Scientist: A proline sits within a helix at this site, flanked by leucines and isoleucines. The target is ribosome silencing factor from Acinetobacter, possibly just one domain, and the binder is a nanobody, numbered sequentially along its chain.

Target: MQAITKKQLLELVNAEVDKLIEDDETLVISDVKQEGHIFVFYADDLLNNPERIILAQEIIEKVEPLFRGKYILID

Starting nanobody: QVQLQESGGGLVQAGGSLRLSCAASGSISSKSLMGWYRQAPGKQRELVAAIFNDVKITYANSVKGRFTISRDNAANTVYLQMNSLKPEDTAVYYCNVLLDLSLRREDNYWGQGTQVTVSS

Colleague: Every structure and outcome here is a prediction, with no binding measurement behind it. In the starting model, the nanobody's framework and CDR2 surround that proline, target Pro50, while CDR3 reaches the strand carrying target Phe41.

Scientist: What does Leu103→Tyr do in the nanobody's CDR3?

Colleague: The modelled interaction gets much weaker. Tyrosine keeps the backbone hydrogen bond to target Phe41 but stops packing against that residue, touching target Ala43 and Leu46 instead. The ring may be too bulky to sit where leucine does.

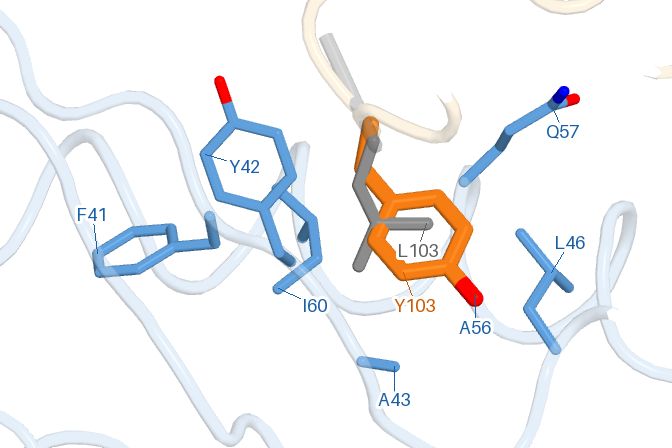
Leu103→Tyr near target Phe41, Ala43 and Leu46, with the old side chain gray, the new one orange and target residues blue. In every panel, a dashed line is a polar contact in that particular model; the text counts only contacts that most of the models share.

Scientist: How about Leu33→Ile in CDR1 with Arg105→Pro in CDR3?

Colleague: This variant is predicted to bind better and becomes the parent sequence. Leu33 only grazes the target, whereas isoleucine rests against target Leu46 and Ile53. Proline gives up a salt bridge to target Glu61 but may stiffen the loop. Either edit could be responsible.

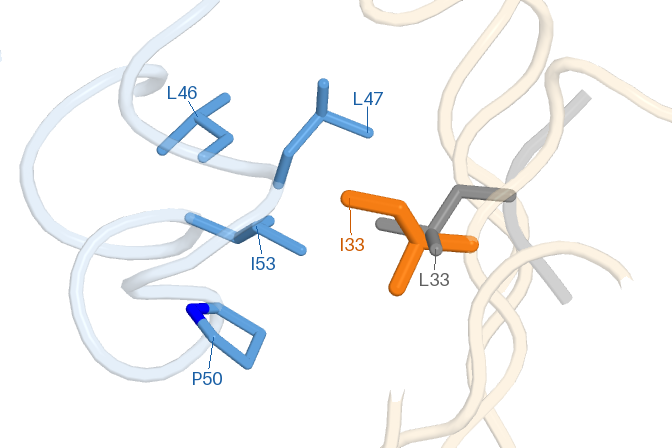
Leu33→Ile beside target Leu46, Leu47, Pro50 and Ile53.

Scientist: And Lys56→Ile in CDR2 with Arg104→Leu in CDR3?

Colleague: Predicted binding is sharply reduced, and no reliable pose emerges. In the parent sequence, Lys56 hydrogen-bonds to target Asn48 and Arg104 forms a salt bridge with target Glu35. Hydrocarbon side chains can do neither.

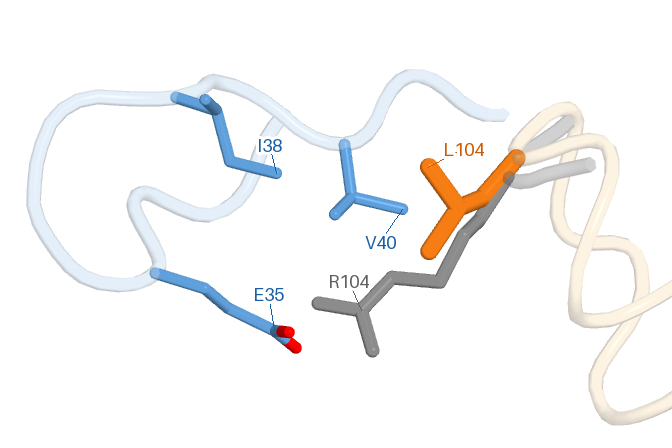
Arg104→Leu near target Glu35, Ile38 and Val40.

Scientist: What comes of Ser102→Arg, in CDR3?

Colleague: It is expected to enhance affinity, so it joins the parent sequence. Serine touches only target Tyr42. Arginine also lies across target Val40 and forms a salt bridge with Glu35, suggesting that length and charge suit these strands.

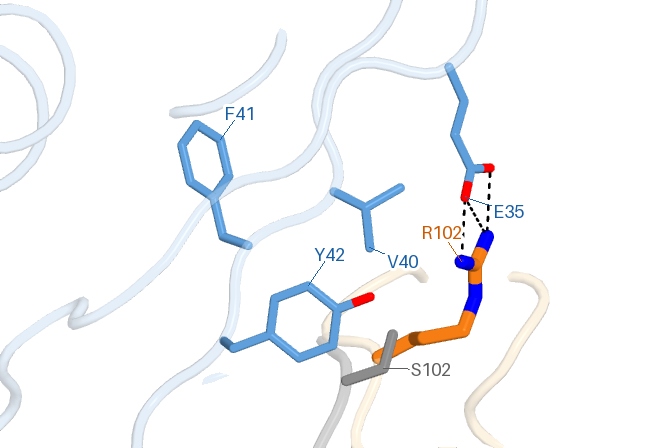
Ser102→Arg with target Glu35, Val40, Phe41 and Tyr42.

Scientist: Suppose Lys56→Tyr comes with Asp100→Ile in CDR3?

Colleague: That variant is predicted to bind far worse, and its placement is uncertain. Asp100 only brushes target Tyr42, while Lys56 lies against target Leu47 and bonds to Asn48. Losing lysine is a plausible cause, though isoleucine could also disturb CDR3.

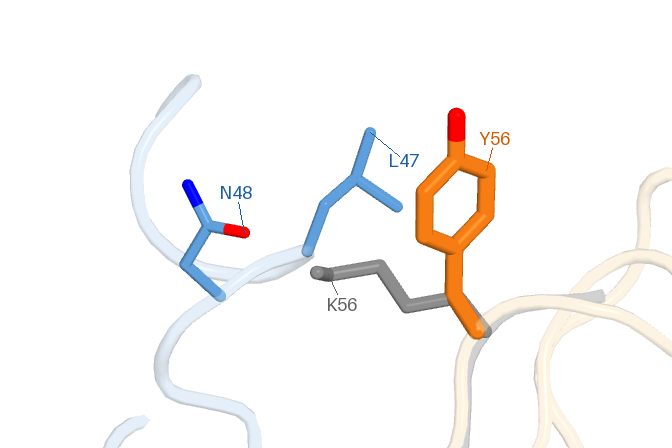
Lys56→Tyr near target Leu47 and Asn48, with the variant laid onto the earlier design's pose.

Scientist: What about Lys56→Pro with Arg102→Ser?

Colleague: The pair is predicted to impair binding. Proline makes no lasting contact, and serine keeps target Tyr42 but loses Val40 and Glu35. Framework Tyr37 also loses its hydrogen bond to the backbone of target Pro50. Undoing the helpful arginine probably explains part of the decline.

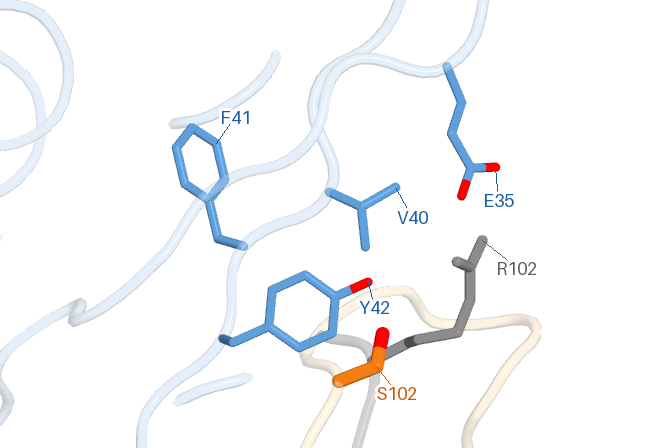
Arg102→Ser beside target Glu35, Val40, Phe41 and Tyr42.

Scientist: How do Leu101→Met and Glu106→Asp fare, both in CDR3?

Colleague: Predicted binding is improved, and both enter the parent sequence. Methionine covers target Leu47, as leucine does. Glu106 has no steady partner, whereas Asp106 makes a backbone hydrogen bond with target Glu61, despite their like charges. Nanobody Pro105 gains contact with target Glu64, and framework Trp110 bonds to target Gln57. The loop may settle better, but neither edit can take sole credit.

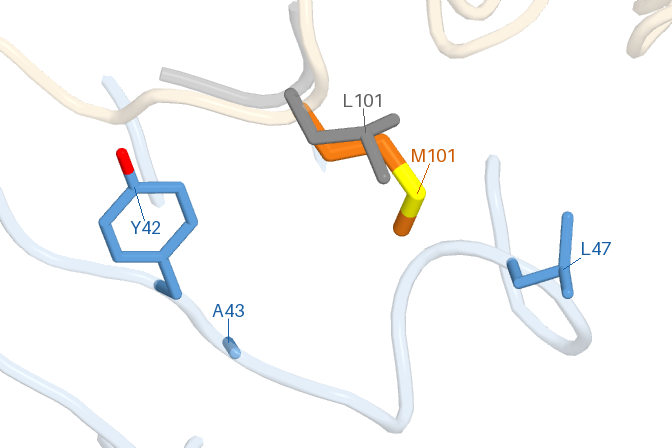
Leu101→Met near target Tyr42, Ala43 and Leu47.

Scientist: And Phe52→Tyr in CDR2?

Colleague: Predicted binding is essentially unchanged, so the parent sequence stays. Either ring leans on target Leu47, and the hydroxyl finds no target partner. The bond from Trp110 to target Gln57 disappears at little apparent cost.

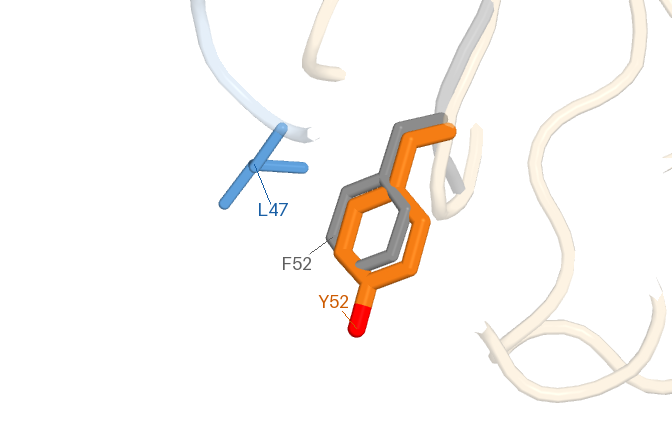
Phe52→Tyr beside target Leu47.

Scientist: What happens with Leu98→His and Asp107→Glu in CDR3?

Colleague: The modelled interaction becomes far weaker. Histidine retains target Ile53 and adds a hydrogen bond to Gln57, while either acid at 107 barely reaches the target. However, Tyr37 loses its bond to target Pro50, and framework Arg45 leaves target Ile54. A polar ring may unsettle this hydrophobic patch.

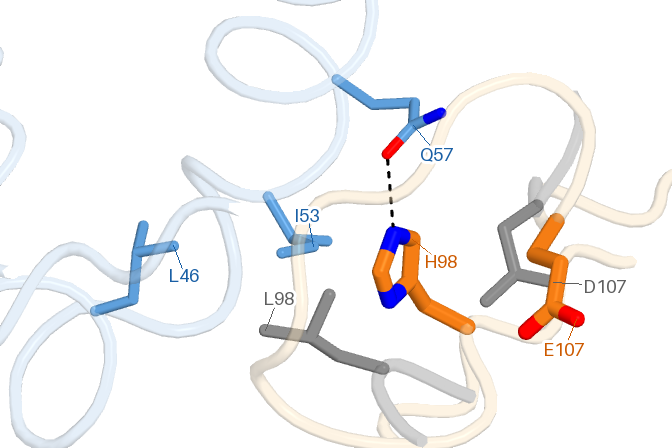
Leu98→His and Asp107→Glu, with target Leu46, Ile53 and Gln57.

Scientist: How about Asp100→Glu with Arg102→Gln?

Colleague: Predicted binding stays about level, and neither edit is kept. Position 100 remains peripheral. In this parent sequence, Arg102 rests on target Val40 and Tyr42 without its earlier salt bridge. Glutamine preserves that packing and hydrogen-bonds to Tyr42, so reach may matter more than charge.

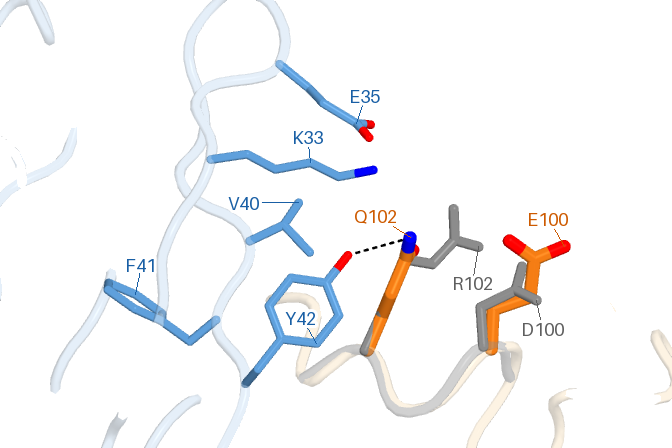
Arg102→Gln and Asp100→Glu, with target Glu35, Val40 and Tyr42.

Scientist: What of Leu103→Phe with Asp106→Ser?

Colleague: They are expected to reduce affinity greatly. The pose shifts, and the backbone hydrogen bond at 103 moves from target Phe41 to Ala43. Serine loses hold of target Glu61. As with tyrosine, the ring at 103 may be too large, although serine could contribute.

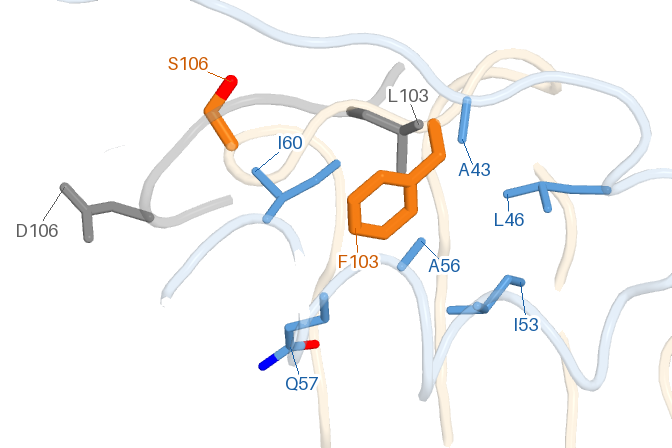
Leu103→Phe and Asp106→Ser near target Ala43, Leu46, Ala56 and Ile60, with the old binder laid onto the new pose.

Scientist: And Ile33→Val with Asp106→Gly?

Colleague: This variant is predicted to bind worse. The shorter valine keeps target Ile53 but loses Leu47. Glycine preserves the backbone bond to target Glu61 and removes the like charge, so lost packing or a floppier loop may outweigh that relief.

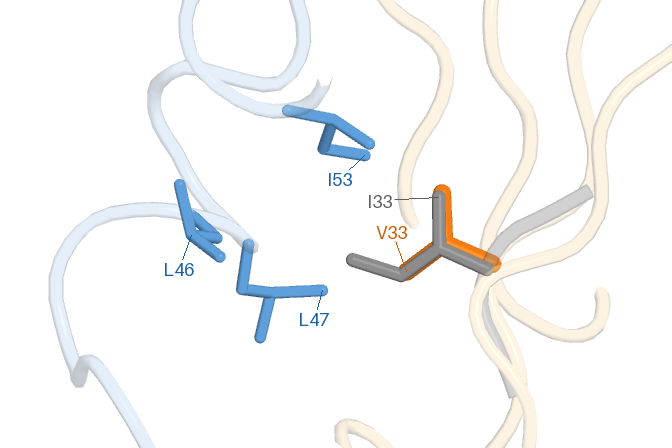
Ile33→Val beside target Leu46, Leu47 and Ile53.

Scientist: What follows from Lys56→Ala with Asp106→His?

Colleague: Predicted binding drops steeply, leaving no trustworthy pose. Alanine cannot reproduce lysine's hydrogen bond to target Asn48, and histidine might disturb the loop beside target Glu61. Their shares cannot be separated.

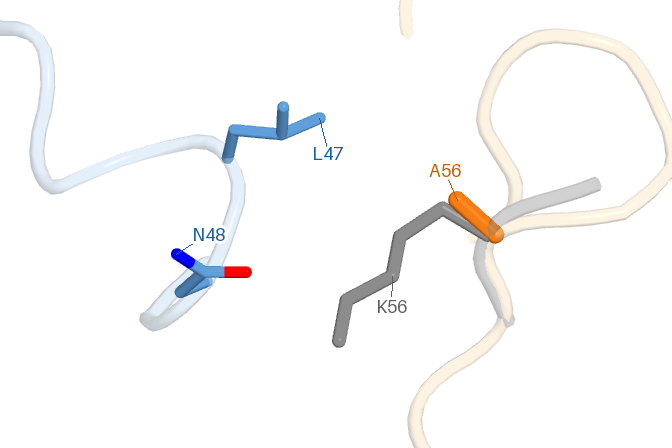
Lys56→Ala near target Leu47 and Asn48, with the variant laid onto the earlier design's pose.

Scientist: How does Ala50→Ile in CDR2 do alongside Arg104→Phe?

Colleague: The combination is predicted to impair binding severely. Phenylalanine keeps arginine's packing on target Ile38 and Val40 but forfeits the Glu35 salt bridge. Isoleucine still meets target Pro50, yet framework Tyr37, Arg45 and Leu47 each lose contact with part of that helix. The extra bulk may push them away.

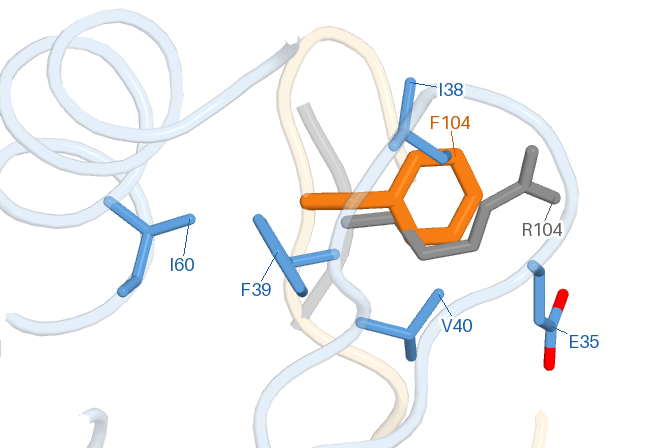
Arg104→Phe near target Glu35, Ile38 and Val40.

Scientist: What about Asp100→Pro with Arg102→Tyr?

Colleague: The modelled interaction gets much weaker, with no dependable pose to inspect. Proline could distort CDR3 even from a peripheral position, or tyrosine might fit poorly where flexible arginine lies over target Val40 and Tyr42.

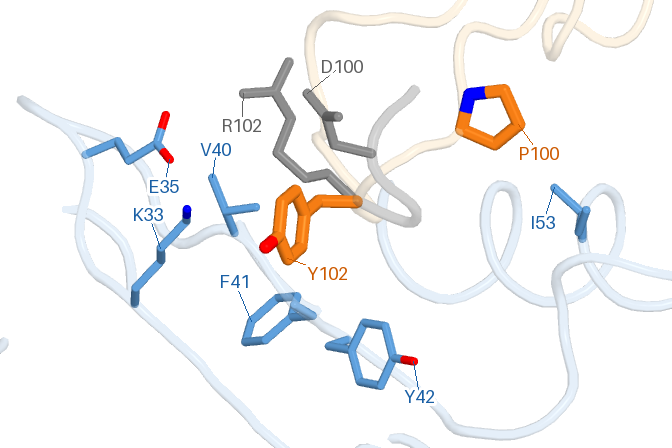
Arg102→Tyr and Asp100→Pro, with target Glu35, Val40 and Tyr42.

Scientist: And Pro105→Arg with Asp107→Asn?

Colleague: A large reduction in affinity is expected. Arginine keeps proline's contact with target Ile38, loses Glu64 and approaches the like-charged target Arg68, while Asn107 hardly touches anything. The pose shifts, separating nanobody Ile33 and Tyr37 from their partners. Repulsion or lost loop rigidity could be responsible.

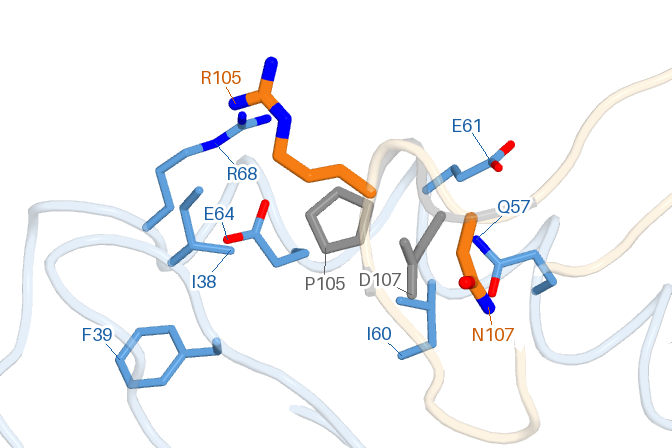
Pro105→Arg and Asp107→Asn, with target Ile38, Glu61, Glu64 and Arg68.

Scientist: Which design is best overall?

Colleague: The one carrying Leu33→Ile, Leu101→Met, Ser102→Arg, Arg105→Pro and Glu106→Asp. It is predicted to bind far better than the start, and its interface is modelled with confidence.

Final nanobody: QVQLQESGGGLVQAGGSLRLSCAASGSISSKSIMGWYRQAPGKQRELVAAIFNDVKITYANSVKGRFTISRDNAANTVYLQMNSLKPEDTAVYYCNVLLDMRLRPDDNYWGQGTQVTVSS

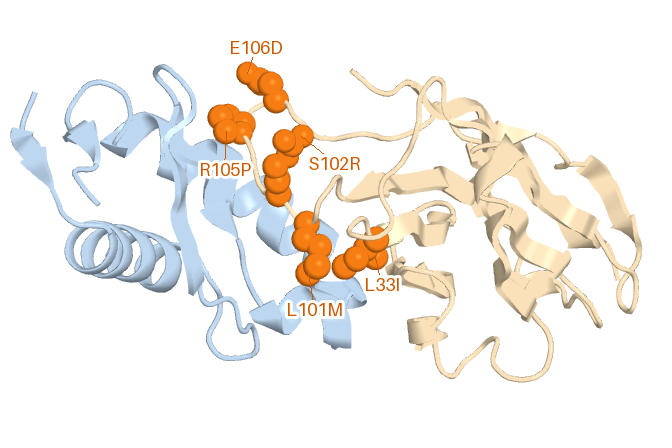
The whole final complex, with the target pale blue, the binder pale orange and side chains that differ from the start as orange spheres.

Scientist: So what does this target want from a binder?

Colleague: The predictions favor hydrophobic cover for target Leu47, Pro50, Ile53 and Ile54. The nanobody supplies Ile33, a small Ala50, an aromatic ring at 52, Leu98, Met101 and Trp110, with Tyr37 bonding to the proline's backbone.

Along the strands, they favor Leu103, bonded through its backbone to target Phe41, and a long, flexible polar side chain at 102 over target Val40 and Tyr42. Nanobody Lys56 pairs with target Asn48 and Arg104 with target Glu35, while Pro105 and Asp106 hold the loop near target Glu61 and Glu64.

They argue against rings at 103 and, less certainly because those edits come in pairs, against replacing Lys56 or Arg104, enlarging Ala50, shortening Ile33, making Leu98 polar or putting positive charge near target Arg68.